The target is the DUF1292 domain-containing protein of Negativicoccus succinicivorans.

Target sequence: MNDTEVKERLAELGVVETEAEDEVLLVQDFADGRYAVITDSEGRAPETFAEELYWTLYADDGEFLWTVTIQDGAALADLLAAGAGDEDLITRMSDLRAKNTEEFLNRQ

Starting nanobody, numbered sequentially along the chain: EVQLVESGGGVVQPGGSLRLSCAASGSLFLVLGEYWYRQAAGIERELIATIIAGRLTIYVDSVKGRFTISRDNSENTMYLQMNSLRAEDTGLYYCAAVEQVLPFSTKYWGQGTLVTVSS

The two are predicted to dock like this:
Amino acid sequence: MNDTEVKERLAELGVVETEAEDEVLLVQDFADGRYAVITDSEGRAPETFAEELYWTLYADDGEFLWTVTIQDGAALADLLAAGAGDEDLITRMSDLRAKNTEEFLNRQ
Amino acid sequence: EVQLVESGGGVVQPGGSLRLSCAASGSLFLVLGEYWYRQAAGIERELIATIIAGRLTIYVDSVKGRFTISRDNSENTMYLQMNSLRAEDTGLYYCAAVEQVLPFSTKYWGQGTLVTVSS
Repeated sequence: MNDTEVKERLAELGVVETEAEDEVLLVQDFADGRYAVITDSEGRAPETFAEELYWTLYADDGEFLWTVTIQDGAALADLLAAGAGDEDLITRMSDLRAKNTEEFLNRQ
Repeated sequence: EVQLVESGGGVVQPGGSLRLSCAASGSLFLVLGEYWYRQAAGIERELIATIIAGRLTIYVDSVKGRFTISRDNSENTMYLQMNSLRAEDTGLYYCAAVEQVLPFSTKYWGQGTLVTVSS
């Protein structure tokens, strides 16, 4: 899946481009006011979806909650497509975060 | 070890302006959120302005239109421009930042800079 196909799929799955000053951010809103921002590993708008992405959850007032690393844009799209509503999706992301953390600690 | 240092506080008359700065004393790897809080005497600290990814800004209603949060990436410094100041804006102003070094995050706090709005 190329970057254009991934970007189109993410848009169909509810990821919205939001203008912020001189750049576009990828944002996913949730019904309770929380939202996620999708960035590359440097915290910027992704220039490619073939590399690692950060999915970061914020409270409605912008308070940081947590972040999870996603392998690439196709993996992100698959996770979004598998979610059965907001809470199921956020739980799946939290489970992935826990798995990633466990793998990191086991390598210590 | 990283410290946040606020500056720019002082005494100003109602209707006046101040510009607060928040500078990091060291390198932060990846900053996912930056914040200004304020605290009046005897009250809980209140989040008043947020900047996410250096670009997305959020304000509480009481400061919206009067305060502007911004960031200078080249200087690794965050600012709060405060215009049309009112007596109720008096308090200690704190900056905070969240650094992400996967899989962990850390929230850093400044020590505060005092803003007094009085005639």

Every structure here is a computed model, and every binding outcome is a prediction rather than a measurement.

Q: What happens when V98F and Q100F put two aromatic rings into the binder's CDR3?

A: The candidate scores below the starting design, which remains the incumbent. F98 meets target F64 as valine does. F100 keeps target T67 and adds Y54, while binder L102 shifts from Y54 to target T69. These contacts do not explain the drop.

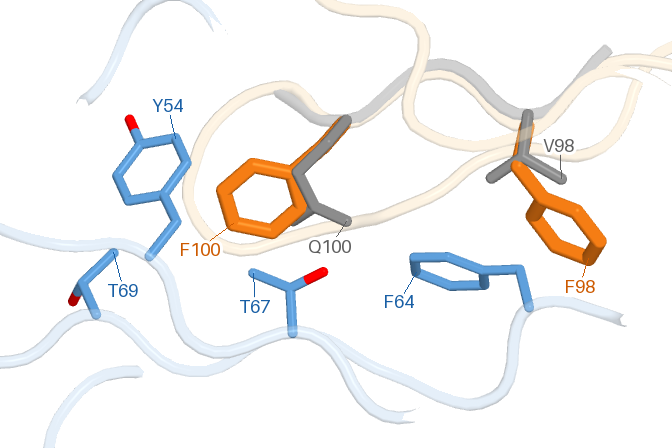
V98F and Q100F beside target Y54, F64 and T67, with old side chains gray, new ones orange and target residues blue. Only one of the repeated predictions is pictured each time, with dashes for its possible hydrogen bonds; the description keeps to bonds found in a majority of the models.

Q: How do G54R and L56E, opposite charges in CDR2, fare?

A: They score below the incumbent. Where glycine has no lasting contact, R54 forms a salt bridge with target E23 and leans on L25. E56 still grazes target L25 but leaves A20 and Y35. An acid beside that leucine may cost more than the bridge returns.

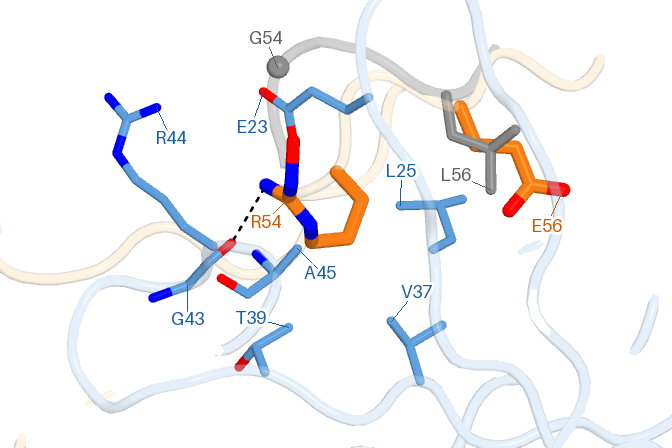
G54R and L56E near target E23 and L25, with the old binder laid onto the new pose.

Q: What about S105V in CDR3?

A: The incumbent scores above it. Either side chain touches target F64, but with valine, binder P103 loses target T101, binder F104 loses target F104, and Q100 moves from target T67 to Y54. The branched residue seems to displace the loop.

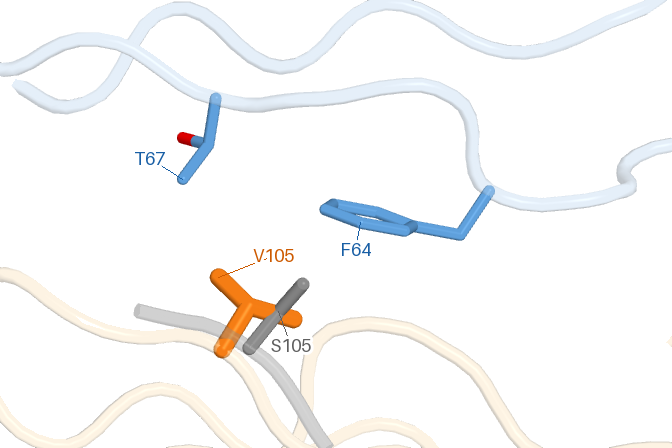
S105V beside target F64 and T67.

Q: Suppose G33A in CDR1 comes with I58K in CDR2?

A: This pair scores below the incumbent. A33 adds only a glancing touch on target Y58. K58 keeps target Y35 but loses isoleucine's contact with D61, and forms no salt bridge with it. A nearby opposite charge does not guarantee pairing.

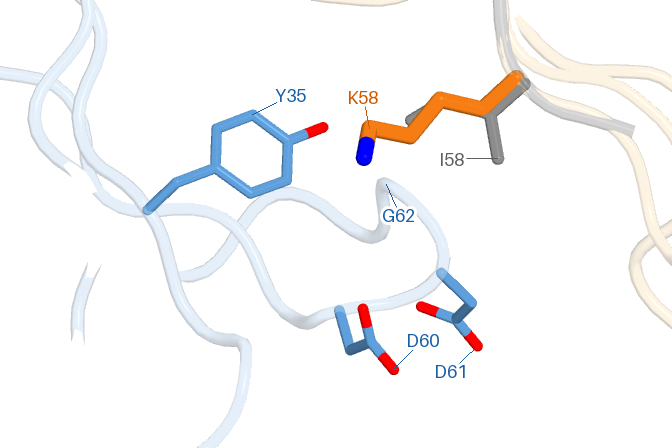
I58K beside target Y35 and D61.

Q: Where do Y35F in CDR1 and I58L in CDR2 land?

A: About level with the incumbent, which stays. Lacking the hydroxyl, F35 gives up hydrogen bonds to the backbone of target G62 and F64 and rests against F64 instead. L58 leaves target D61, and binder T50 loses its bond there. New contacts from binder L47 and I52 may compensate.

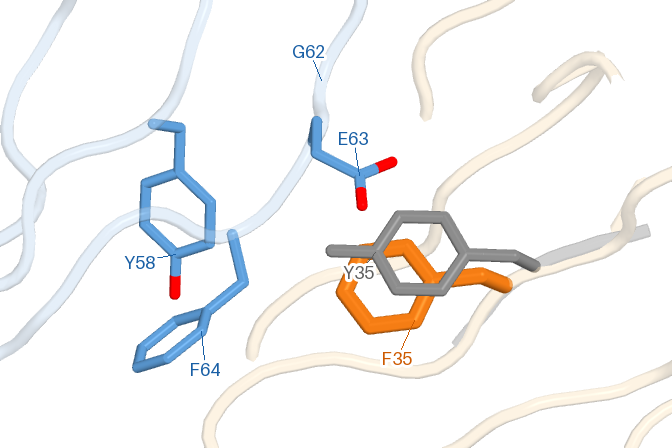
Y35F beside target G62, E63 and F64.

Q: What does L30K do in CDR1?

A: It scores below the incumbent. Leucine lies against target E42 and Y54; lysine keeps Y54 but trades E42 for S41. With no salt bridge, its charge probably pays for shedding water and gets little back.

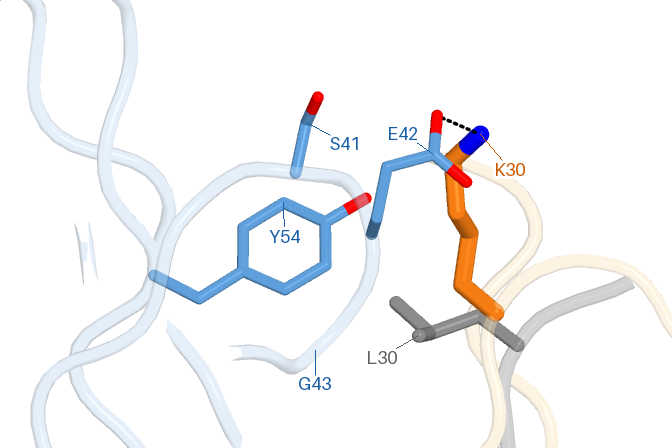
L30K beside target S41, E42 and Y54.

Q: And if L32D adds a charge to CDR1 while R55L removes one from CDR2?

A: The candidate scores far below the incumbent. D32 stays against target F64 but loses T67 and the backbone hydrogen bond to Y58. L55 gains target L25 but forfeits the salt bridge with E23. Both an acid against a nonpolar ring and a broken ion pair are plausible costs.

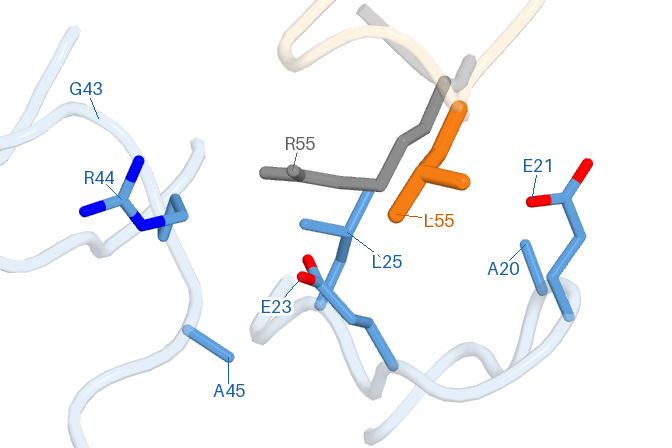
R55L beside target A20, E23 and L25.

Q: How does Q100D in CDR3 compare?

A: It scores below the incumbent. Aspartate leaves target T67 to hydrogen-bond with Y54, and binder F104 parts from target F104. A short, charged side chain seems poorly suited to covering this aromatic and threonine surface, even with a new bond.

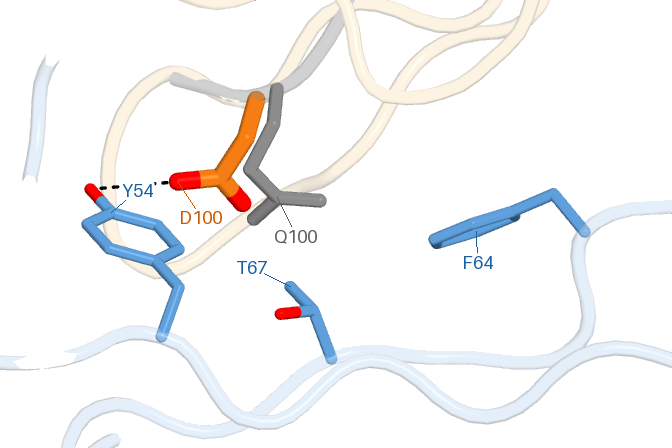
Q100D beside target Y54 and T67.

Q: What comes of V98L with P103K, both in CDR3?

A: Together they score below the incumbent. L98 retains target F64. K103 keeps target F104 and exchanges T101 for a hydrogen bond to T69, while binder Y35 and I52 no longer pack against target G62. Losing proline's rigidity may matter, though neither edit is tested alone.

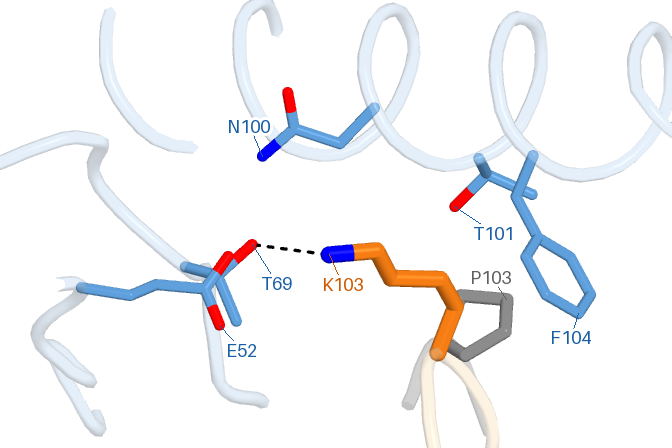
P103K beside target T69, T101 and F104.

Q: Consider L32I in CDR1 with A53F in CDR2: which way does it go?

A: It scores below the incumbent. I32 preserves the backbone bond to target Y58 and the contact with F64, but loses T67. F53 reaches target V37, T39 and G43, where alanine hardly touches the surface. The altered branching or the bulky ring could be responsible.

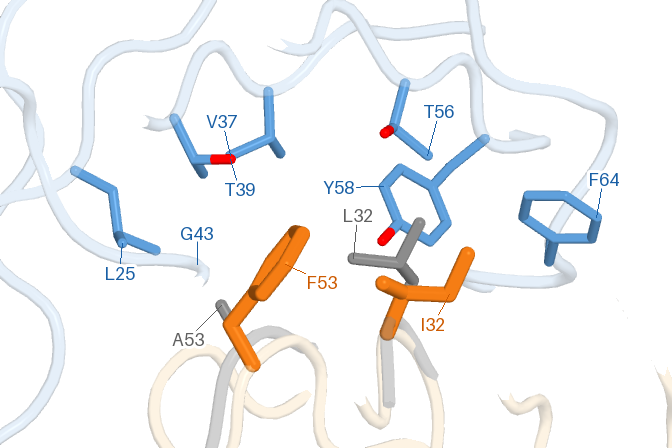
L32I and A53F among target V37, T39, Y58 and F64.

Q: What does Q100H bring to CDR3?

A: It scores above the incumbent and takes its place. Histidine keeps glutamine's contact with target T67 and adds Y54. A flat, polar ring appears to suit these strand residues, even though binder L102 leaves Y54 and binder F104 leaves target F104.

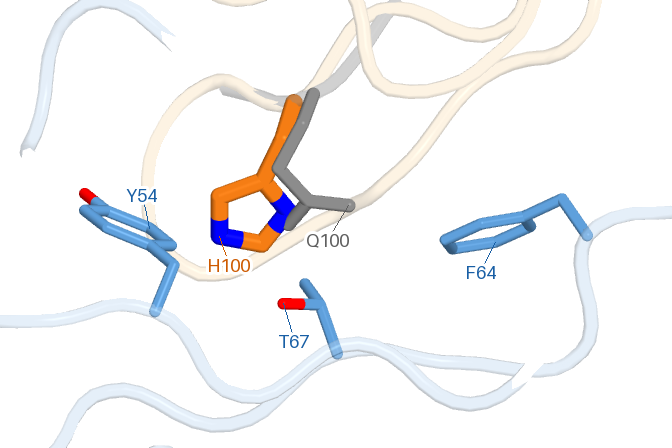
Q100H beside target Y54 and T67.

Q: With H100 in place, how do L102G and P103L in CDR3 perform?

A: The incumbent scores above this candidate. G102 abandons leucine's contact with target F104, and L103 keeps that ring but swaps target T101 for N100. Binder F104 regains its partner, yet adding glycine while removing proline probably loosens the loop.

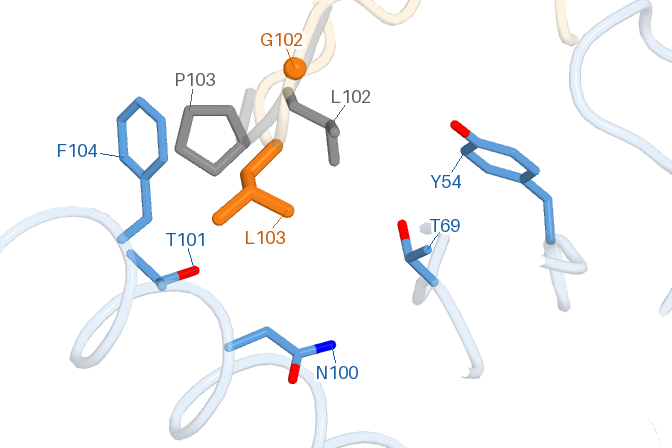
L102G and P103L near target N100, T101 and F104.

Q: What if A53I in CDR2 accompanies H100Y in CDR3?

A: The candidate scores above the incumbent, and both edits carry forward. Position 53 moves from target L25 to V37 and G43. Y100 still spans target Y54 and T67 and adds a hydrogen bond to T69. Isoleucine's nonpolar bulk and tyrosine's longer reach could each contribute.

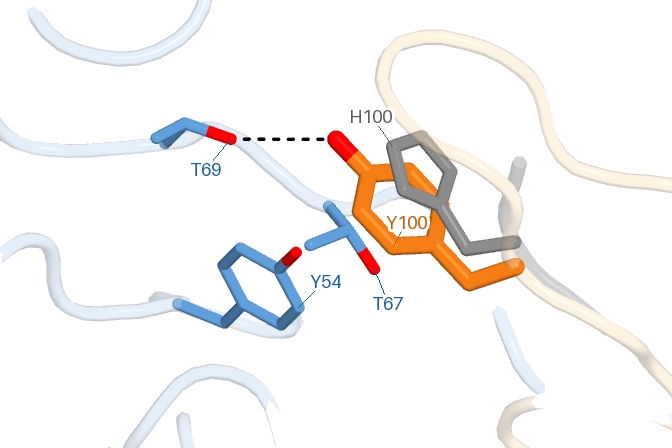
H100Y beside target Y54, T67 and T69.

Q: How does the design respond to Y35I in CDR1?

A: It scores below the incumbent. Isoleucine makes no steady contact, so the bonds to the backbone of target G62 and F64 vanish, as does binder T50's bond to target D61. Since the candidate containing F35 holds level without those bonds, the ring itself may be what matters.

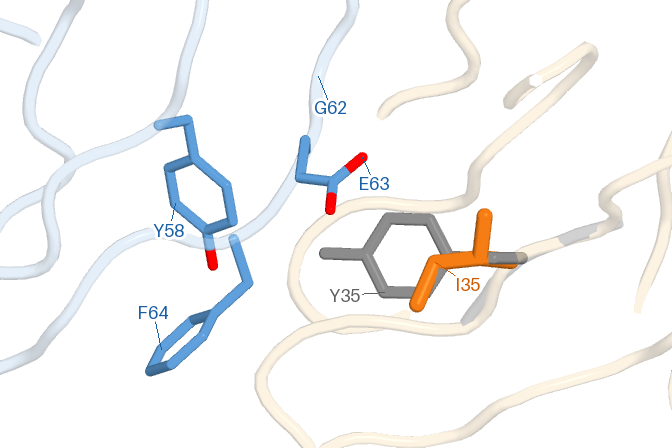
Y35I beside target G62, E63 and F64.

Q: What is the effect of T50S in CDR2 with L102P in CDR3?

A: Scoring above the incumbent, this candidate replaces it. S50 keeps the hydrogen bond to the backbone of target D61 while releasing G62. P102 sits against target Y54 rather than T69, and binder Y35 and I53 gain packing against target F64 and Y58, respectively. Consecutive prolines may steady the loop, but the credit belongs to the pair of edits.

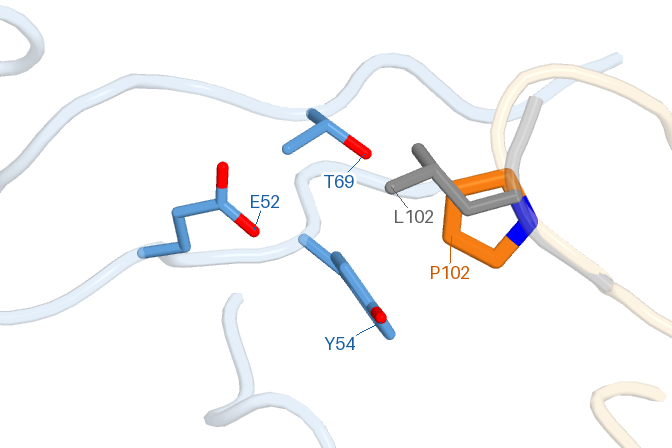
L102P beside target Y54 and T69.

Q: Where do Y100Q and P103L in CDR3 leave the design?

A: It scores far below the incumbent. Q100 touches target Y54 and T67 but lacks the bond to T69. L103 again trades target T101 for N100, and binder P102 comes off Y54. The ring and the proline may both help seat CDR3.

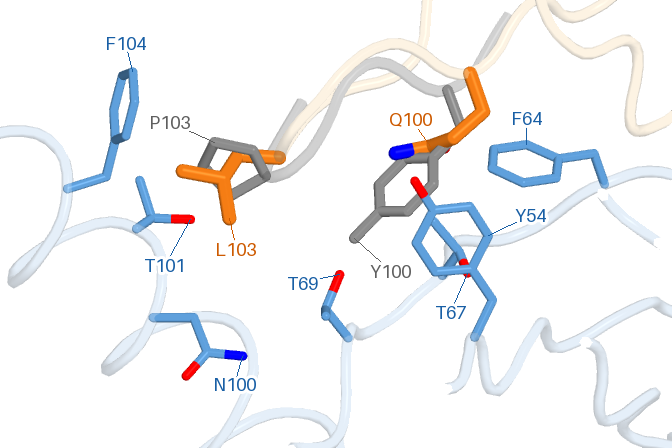
Y100Q and P103L among target Y54, T69, T101 and F104.

Q: And I58N in CDR2?

A: It scores about the same, so the incumbent stays. Asparagine contacts target D61 as isoleucine does, although binder I53 loses target Y58. This spot beside an acidic loop apparently tolerates a neutral polar residue.

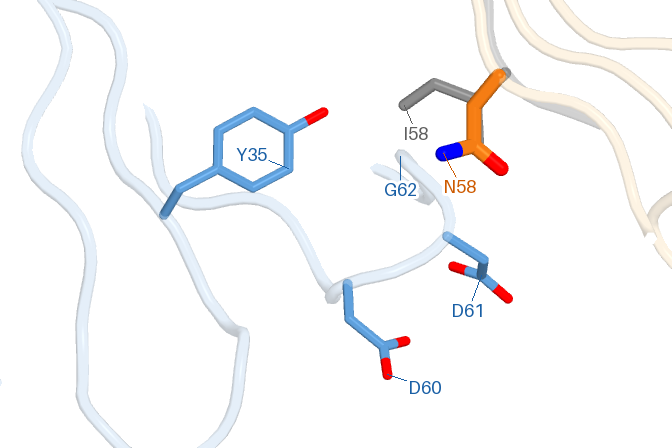
I58N beside target Y35 and D61.

The best design carries T50S, A53I, Q100Y and L102P. It scores far above the start, and its interface is predicted with confidence.

Final sequence: EVQLVESGGGVVQPGGSLRLSCAASGSLFLVLGEYWYRQAAGIERELIASIIIGRLTIYVDSVKGRFTISRDNSENTMYLQMNSLRAEDTGLYYCAAVEYVPPFSTKYWGQGTLVTVSS

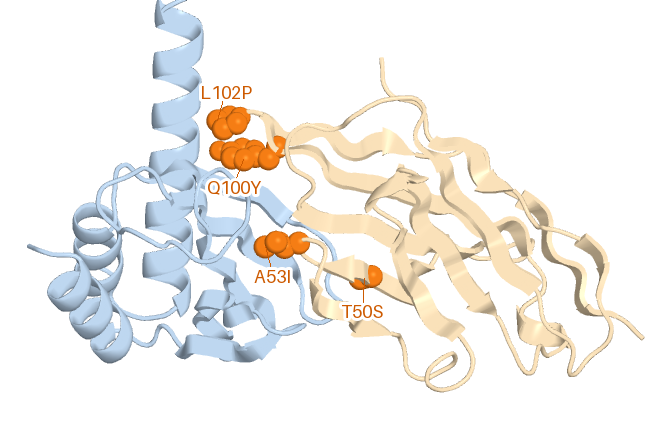
The final complex, with the target pale blue, the binder pale orange and side chains that differ from the start as orange spheres.

The predictions favor a CDR3 with a polar ring at 100, lying across target Y54 and T67; tyrosine also reaches T69. Prolines at 102 and 103 accompany it, meeting target Y54 and the helix bearing T101 and F104, while the modest V98 and S105 lie against target F64.

In CDR1, they favor leucines at 30 and 32 against the target's aromatic residues, and a ring at 35 beside the target loop from G62 to F64. In CDR2, the favored design has a small hydroxyl residue at 50 bonding to the backbone of target D61, isoleucines at 52 and 53 over target Y58, and R55 paired with target E23. Binder position 58 appears more forgiving of neutral replacements.

The predictions disfavor lysine at 30, isoleucine at 35, aspartate at 100 and valine at 105. On the evidence of paired edits only, they also argue against replacing P103, or making position 32 acidic while removing R55. An added salt bridge or hydrogen bond is not enough by itself to improve predicted binding.